# Substitutions in a minibinder against a Pasteurellaceae BNR/Asp-box repeat protein

The target was a BNR/Asp-box repeat protein from Pasteurellaceae, possibly a single domain of it.

Target sequence: MRSIESNKKDFGIYWTESFSIDDYVYGNIKIRIGDRLYPENNDSYDNYTLGTVFFNLKDSFINKYYYGYCTNEDFGESEFNATKWHNGELSNVFLIDTTELGGYENINTLYLCMAYSGDFERLFYSVDNGESFNEIRYPKGTVQGVVSRLPTY

Starting binder sequence: GLSIKEILRILAPIRQDLLDRQQDEVDQIDADFKSKAISADEFFEHRNDSARRYGGPAREVMKAIPYYLKLLQ

Modelled complex:
Amino acid sequence: MRSIESNKKDFGIYWTESFSIDDYVYGNIKIRIGDRLYPENNDSYDNYTLGTVFFNLKDSFINKYYYGYCTNEDFGESEFNATKWHNGELSNVFLIDTTELGGYENINTLYLCMAYSGDFERLFYSVDNGESFNEIRYPKGTVQGVVSRLPTY
Amino acid sequence: GLSIKEILRILAPIRQDLLDRQQDEVDQIDADFKSKAISADEFFEHRNDSARRYGGPAREVMKAIPYYLKLLQ
Repeated sequence: MRSIESNKKDFGIYWTESFSIDDYVYGNIKIRIGDRLYPENNDSYDNYTLGTVFFNLKDSFINKYYYGYCTNEDFGESEFNATKWHNGELSNVFLIDTTELGGYENINTLYLCMAYSGDFERLFYSVDNGESFNEIRYPKGTVQGVVSRLPTY
Repeated sequence: GLSIKEILRILAPIRQDLLDRQQDEVDQIDADFKSKAISADEFFEHRNDSARRYGGPAREVMKAIPYYLKLLQ
């Protein structure tokens, strides 16, 4: 098992390199948020396309901003709410693309949204298919630093 | 009959095509959300539906691959 972790090990990405076919490398992936690993309930033989998943995660910090297109201004201490996000009432919040991670049969889709407030990264995450979001705060550079260190496949 | 290696080469493109279709659909869903063509509830519903439509079948193809890889050991 390979991993990249934050300094406090309260955020991290853990994966296997299960097999390769042609140019695609497949493996299981877990993301640690606080003291839990996501997606929950995925089987040990759920093998994701490592190149695609890692590219989508990295690209989210560069090119894939949704509503409140990221600027040099912080989201700050504003309240995150999915309805406000859609209504354009929030700025400088972006989606971290987790497209393959969950969302079929008994596996909920993991949703991640990110914002900045001074020296903090505010990570908003849903483990109930977008019905509700939790928040965890990290020192600035924690989530971005882990994601930026993911290998290319 | 087909060798195990040939079976894996048949399954991988099928799986990848399903995942490529999921990504294409998600990209359109994301664009629709950004342009406000769909609500936040529709955004999550459509993304969840796309995962079930394409990710589920891709996962079923994927369950077969580890089985055949073990037979190569």

Every structure and binding effect described here was predicted by a computer model, not measured.

## Phe44 to Lys and Arg52 to Phe

These substitutions in the binder's second helix sharply reduced predicted binding, leaving no reliable complex. Phe44 had rested against the target's Ala82, Tyr111, Gly130 and Phe133, a largely nonpolar site probably ill suited to a charge. Arg52 had bonded to target Gly103 through its backbone, so its side chain's role was less clear.

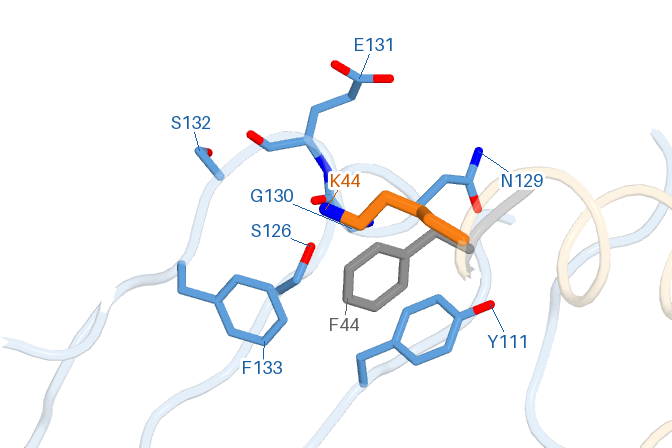
Phe44 to Lys overlaid on the earlier pose near target Tyr111 and Phe133, with the old side chain gray, the new one orange and target residues blue. Here and below, any dashes link polar atoms that lie close in one sampled model; only those that persist from model to model count as bonds in the text.

## Val26 to Ala and Lys34 to Phe

With this pair in the first helix, predicted affinity rose. Lys34 had only grazed the target, whereas Phe34 lay against its Tyr69, Trp85 and Leu95, a natural setting for an aromatic ring. Ala26 kept valine's contact with target Thr99. The ring was the likelier contributor, though it was not tested alone. This design became the template for further substitutions.

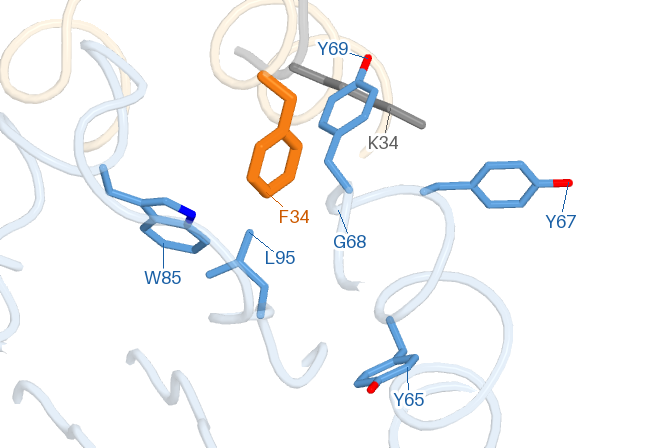
Lys34 to Phe beside target Tyr69, Trp85 and Leu95.

## Gln22 to Tyr and Phe34 to Arg

The design came out far behind the template in the prediction. In the first helix, Tyr22 still touched target Thr99 but lacked glutamine's hydrogen bond to its backbone. Arg34 traded the Tyr69, Trp85 and Leu95 patch for target Tyr67, plausibly giving up nonpolar burial.

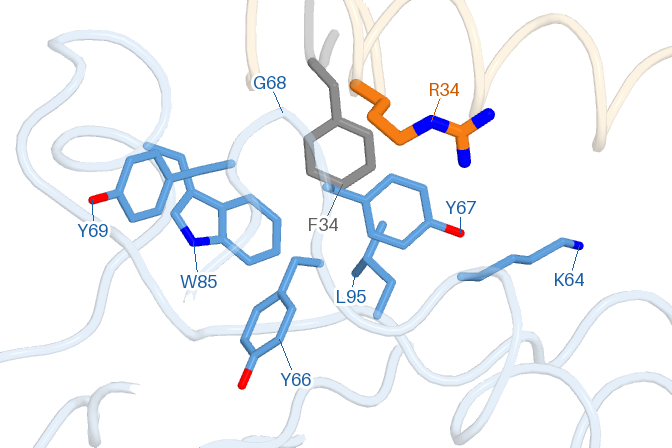
Phe34 to Arg with target Tyr67, Tyr69, Trp85 and Leu95.

## Phe44 to Leu and Ala51 to Gly

Predicted affinity fell steeply. Leu44 still met target Tyr111 and Gly130 but no longer reached Ala82 or Phe133, suggesting that hydrophobicity alone could not replace the ring. Ala51 had made little contact, though glycine there may have loosened the second helix.

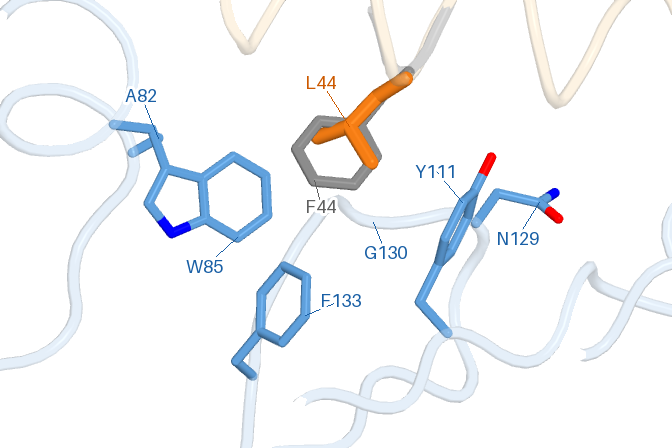
Phe44 to Leu among target Ala82, Tyr111, Gly130 and Phe133.

## Gln22 to Ile and Phe44 to Met

Predicted binding was greatly reduced, and the model could not place the binder with confidence. Isoleucine could not make Gln22's side-chain hydrogen bond to target Thr99. Flexible methionine may have been a poor stand-in for Phe44's flat face against the target's aromatic residues.

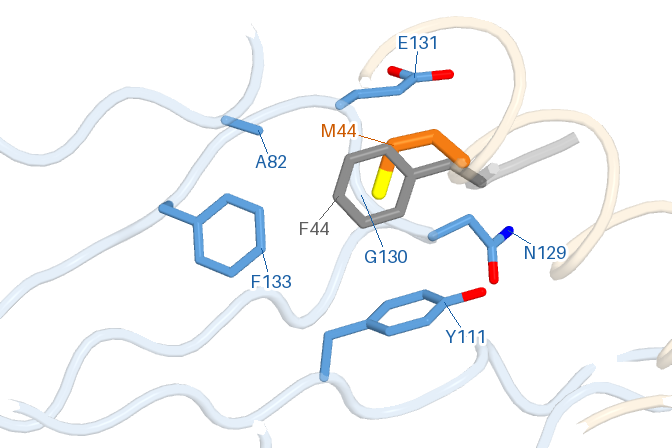
Phe44 to Met overlaid on the earlier pose near target Ala82, Tyr111 and Phe133.

## Gln23 to Phe and Ala51 to Val

This pair finished well behind in the prediction, without a dependable binding mode. Gln23, in the first helix, had hydrogen-bonded to target Asn56 and Asp97, which phenylalanine cannot do. Branched valine may also have crowded the spot near target Gly103 or strained the second helix.

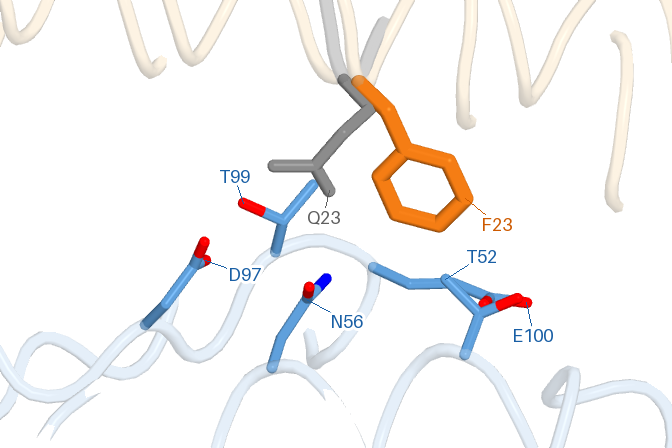
Gln23 to Phe near target Asn56, Asp97 and Thr99.

## Gln23 to Leu and Phe43 to Trp

Predicted affinity fell. Leu23 stayed against target Thr99 but lost the bonds to Asn56 and Asp97. In the second helix, Trp43 made firmer contact with target Leu95 than phenylalanine had, but any benefit apparently failed to offset the losses.

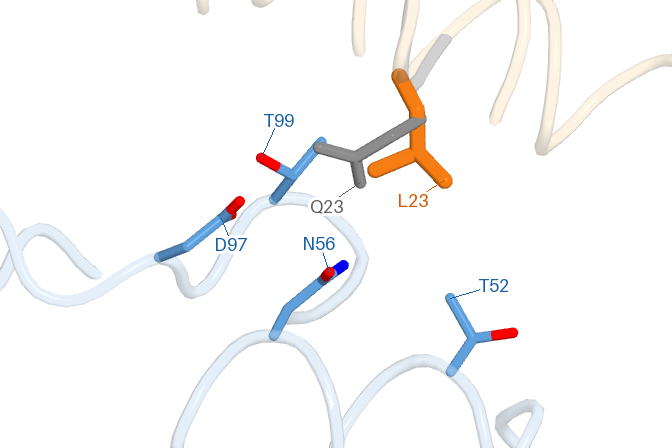
Gln23 to Leu beside target Asn56, Asp97 and Thr99.

## Gln16 to Phe and Ile65 to Pro

A large drop in predicted binding followed. Phe16, in the first helix, added target Tyr26 to glutamine's contact with Tyr24. Pro65, however, lost isoleucine's hold on target Phe19 and Ile21. Placed directly before the binder's Pro66, it may have distorted the second helix.

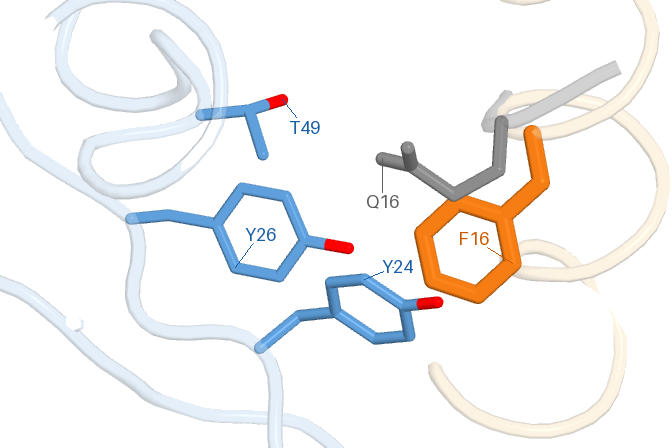
Gln16 to Phe with target Tyr24 and Tyr26.

## Gln16 to Trp and Arg47 to Ser

Predicted binding was much reduced, and no convincing complex emerged. Arg47 had reached from the second helix to bond with target Thr99 and lean on Tyr111, a span probably beyond serine. Tryptophan also added considerable bulk where Gln16 had met target Tyr24.

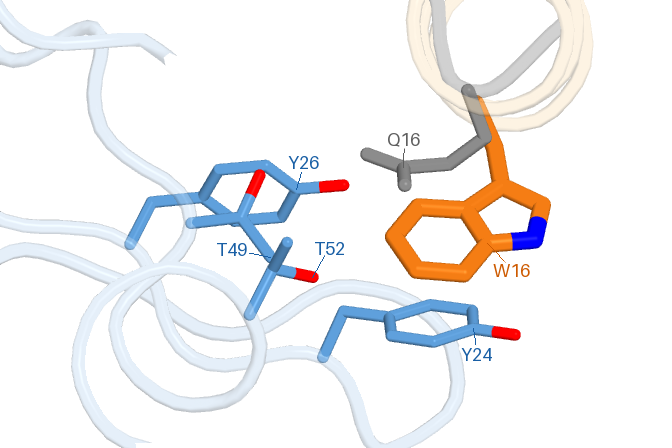
Gln16 to Trp near target Tyr24 and Tyr26.

## Phe34 to Asp and Phe44 to Thr

The design fell far behind in the prediction, its placement uncertain. Both rings had occupied hydrophobic sites, one by target Trp85 and the other by Tyr111 and Phe133. Small polar replacements would presumably cover neither well.

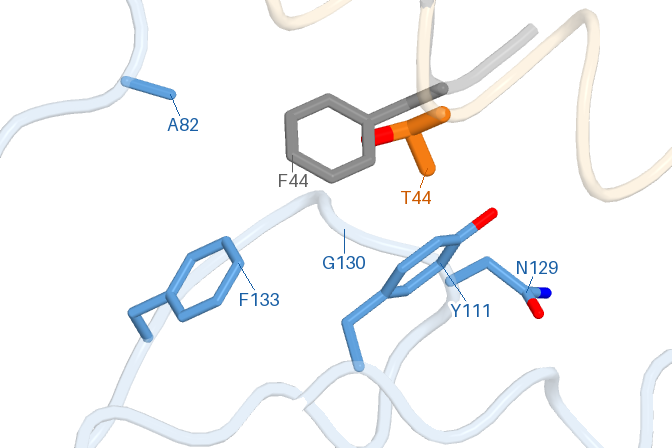
Phe44 to Thr overlaid on the earlier pose near target Tyr111 and Phe133.

## Ala40 to Arg and Asn48 to Gln

Predicted affinity dropped sharply, with no trustworthy arrangement of the chains. Asn48, in the second helix, had hydrogen-bonded to target Thr109, Tyr111 and the Asn129 backbone. Glutamine's extra carbon may have pushed the amide out of position, while arginine may not have fitted where Ala40 touched target Ala82.

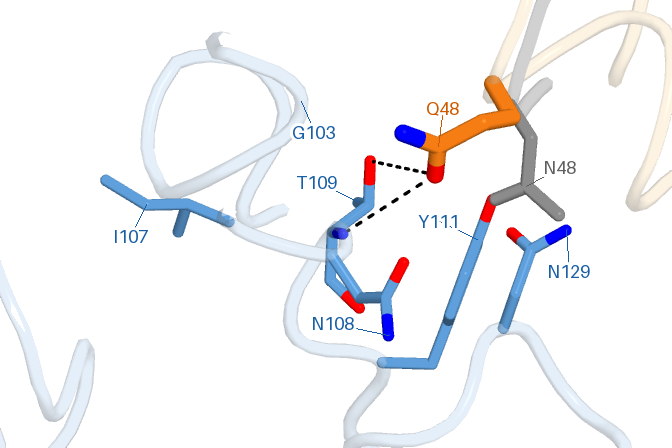
Asn48 to Gln near target Thr109, Tyr111 and Asn129.

## Phe44 to Ile and Arg59 to Asn

Predicted binding was strongly reduced. Like leucine, Ile44 kept target Tyr111 and Gly130 but missed Ala82 and Phe133. Further along the helix, Asn59 found hydrogen bonds to target Asn47 and Glu105 but surrendered arginine's salt bridges with Asp43 and Asp46. That acidic loop may prefer a positive partner.

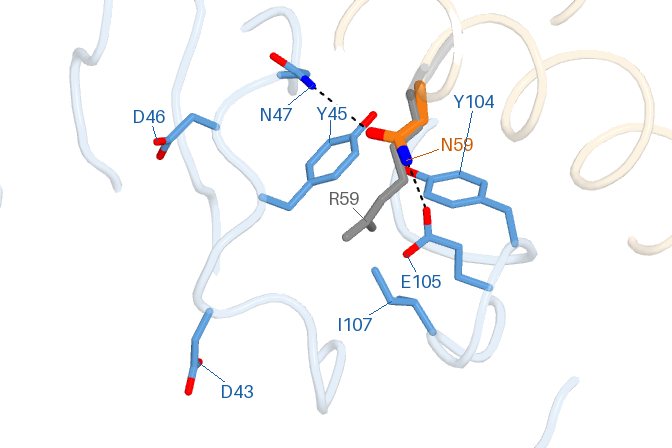
Arg59 to Asn among target Asp43, Asp46, Asn47 and Glu105.

## Gln23 to Ala and Phe34 to Arg

This combination trailed the template by a wide margin in the prediction. Ala23 lost the bonds to target Asn56 and Asp97 and scarcely reached Thr99. Arg34 again left the hydrophobic patch, only brushing target Tyr66 and Tyr67. Both substitutions probably loosened the first helix's hold.

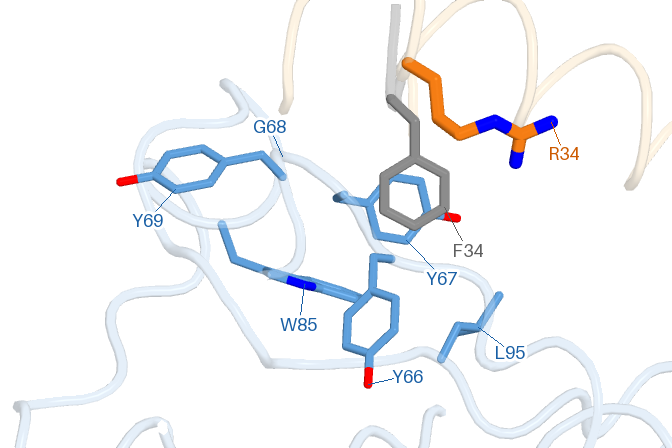
Phe34 to Arg near target Tyr66, Tyr67, Tyr69 and Trp85.

## Arg15 to Leu and Lys36 to Tyr

Predicted affinity fell heavily, and the model settled on no clear complex. From the first helix, Arg15 had bonded to target Thr49 and the Asn47 backbone and paired with Glu100, none of which leucine's side chain could do. The effect of replacing loop residue Lys36, which had touched target His86, could not be separated out.

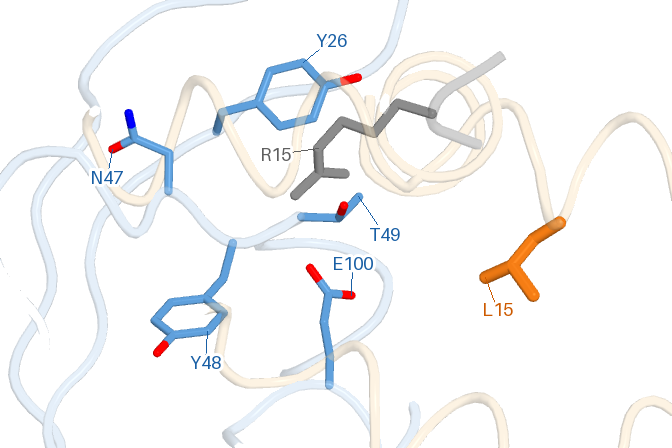
Arg15 to Leu overlaid on the earlier pose near target Asn47, Thr49 and Glu100.

## Ile65 to Met and Pro66 to Leu

Predicted binding was improved. Near the end of the second helix, Met65 kept target Phe19 and exchanged Ile21 for Tyr26, while Leu66 added Tyr45 to proline's contact with Phe19. These longer nonpolar side chains seemed to suit the aromatic surface, and removing proline may have steadied the helix. Both were carried forward as the new template.

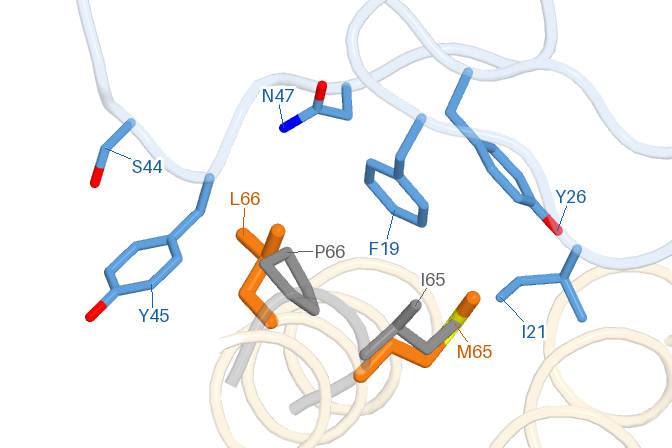
Ile65 to Met and Pro66 to Leu with target Phe19, Ile21, Tyr26 and Tyr45.

## Ser39 to Leu and Asn48 to Ile

The design came out far behind in the prediction and lacked a credible docked structure. Isoleucine had no amide to maintain Asn48's bonds to target Thr109, Tyr111 and Asn129. Ser39 had only skimmed target His86, though replacing it could have altered the binder's loop.

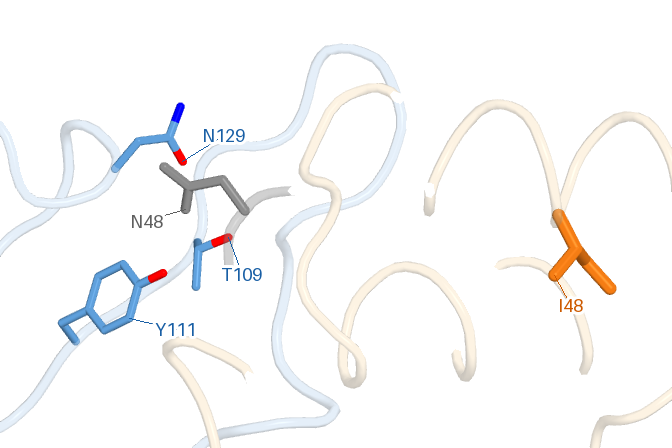
Asn48 to Ile overlaid on the earlier pose near target Thr109, Tyr111 and Asn129.

## Gln22 to Ala and Ala40 to Val

Predicted binding was essentially unchanged, and the template was kept. Ala22 let go of target Thr99, while Val40 retained Ala82 and added His86. Either the effects cancelled or neither mattered much, so Gln22's hydrogen bond appeared dispensable in this combination.

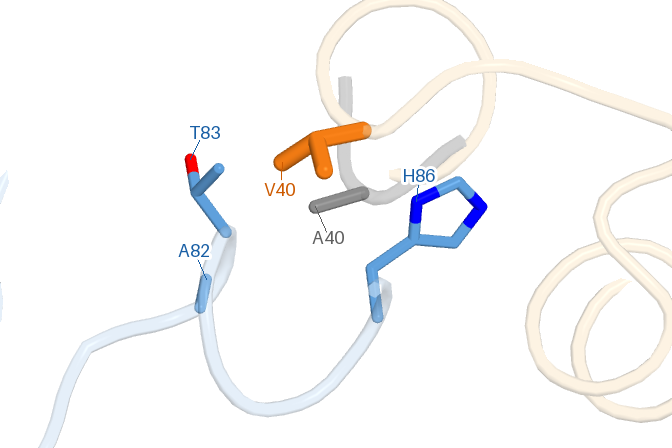
Ala40 to Val beside target Ala82, Thr83 and His86.

## Ile38 to Gln and Phe43 to Val

Predicted affinity fell a long way, with the binder's position left unresolved. Target contacts explained little, since loop residue Ile38 had bonded to His86 through its backbone and Phe43 had hardly met Tyr111. These hydrophobic side chains may instead have supported the binder's own fold.

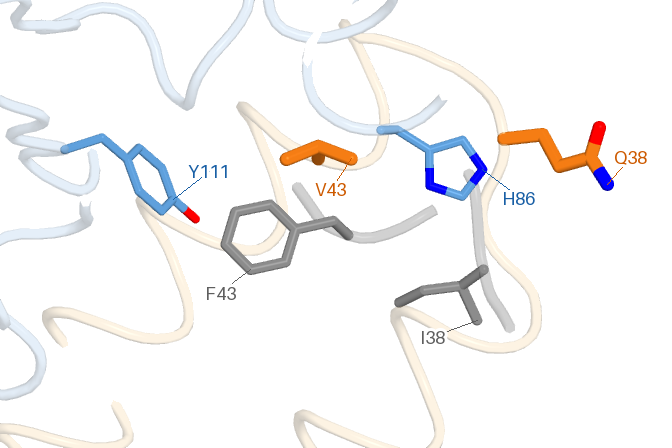
Ile38 to Gln and Phe43 to Val overlaid on the earlier pose near target His86 and Tyr111.

## Asn48 to Gly and Met65 to Arg

Predicted binding was severely reduced, and no well-defined complex formed. Glycine removed the amide that had linked target Thr109, Tyr111 and Asn129. Arginine put a charge where Met65 had lain against target Phe19 and Tyr26. Either could have been responsible.

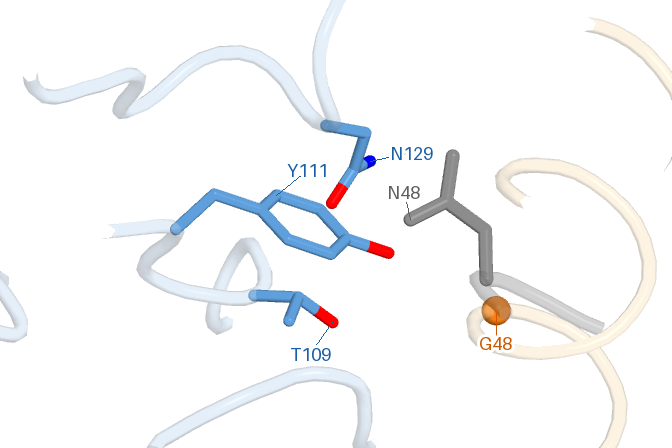
Asn48 to Gly near target Thr109, Tyr111 and Asn129.

## What the predictions favored

The best design carried Val26 to Ala, Lys34 to Phe, Ile65 to Met and Pro66 to Leu. It came out far ahead of the starting binder in the prediction, with a confidently modelled interface.

Final binder sequence: GLSIKEILRILAPIRQDLLDRQQDEADQIDADFFSKAISADEFFEHRNDSARRYGGPAREVMKAMLYYLKLLQ

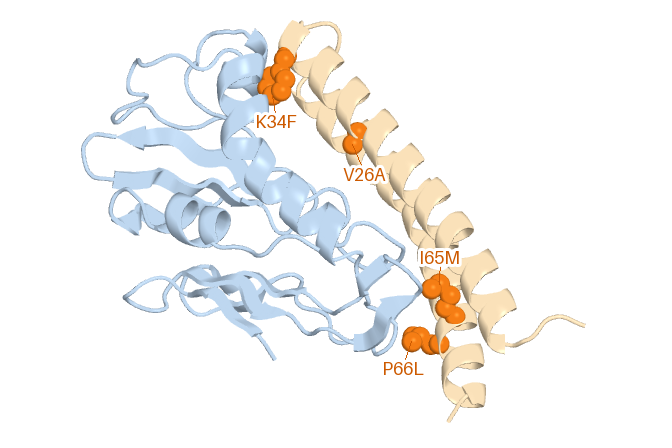
The final complex, with the target pale blue, the binder pale orange and side chains that differ from the start as orange spheres.

Because substitutions came in pairs, preferences at single positions remained inferences. The predictions favored nonpolar side chains on the target's aromatic patches: binder Phe44 against Tyr111 and Phe133, Phe34 against Tyr69 and Trp85, and Met65 and Leu66 around Phe19.

The target's polar sites seemed to want well-matched partners. These were the binder's Asn48 for Thr109, Tyr111 and Asn129, Gln23 for Asn56 and Asp97, and arginines at 15, 47 and 59 for Glu100, Thr99 and the Asp43 and Asp46 pair, respectively.

Positions 22 and 40 together tolerated alanine and valine. Otherwise, the predictions argued against losing the ring at 44, replacing the amides at 23 and 48, putting charges on the hydrophobic patches, adding proline or glycine to the second helix, and swapping out Ile38 and Phe43 just because their side chains made little contact with the target.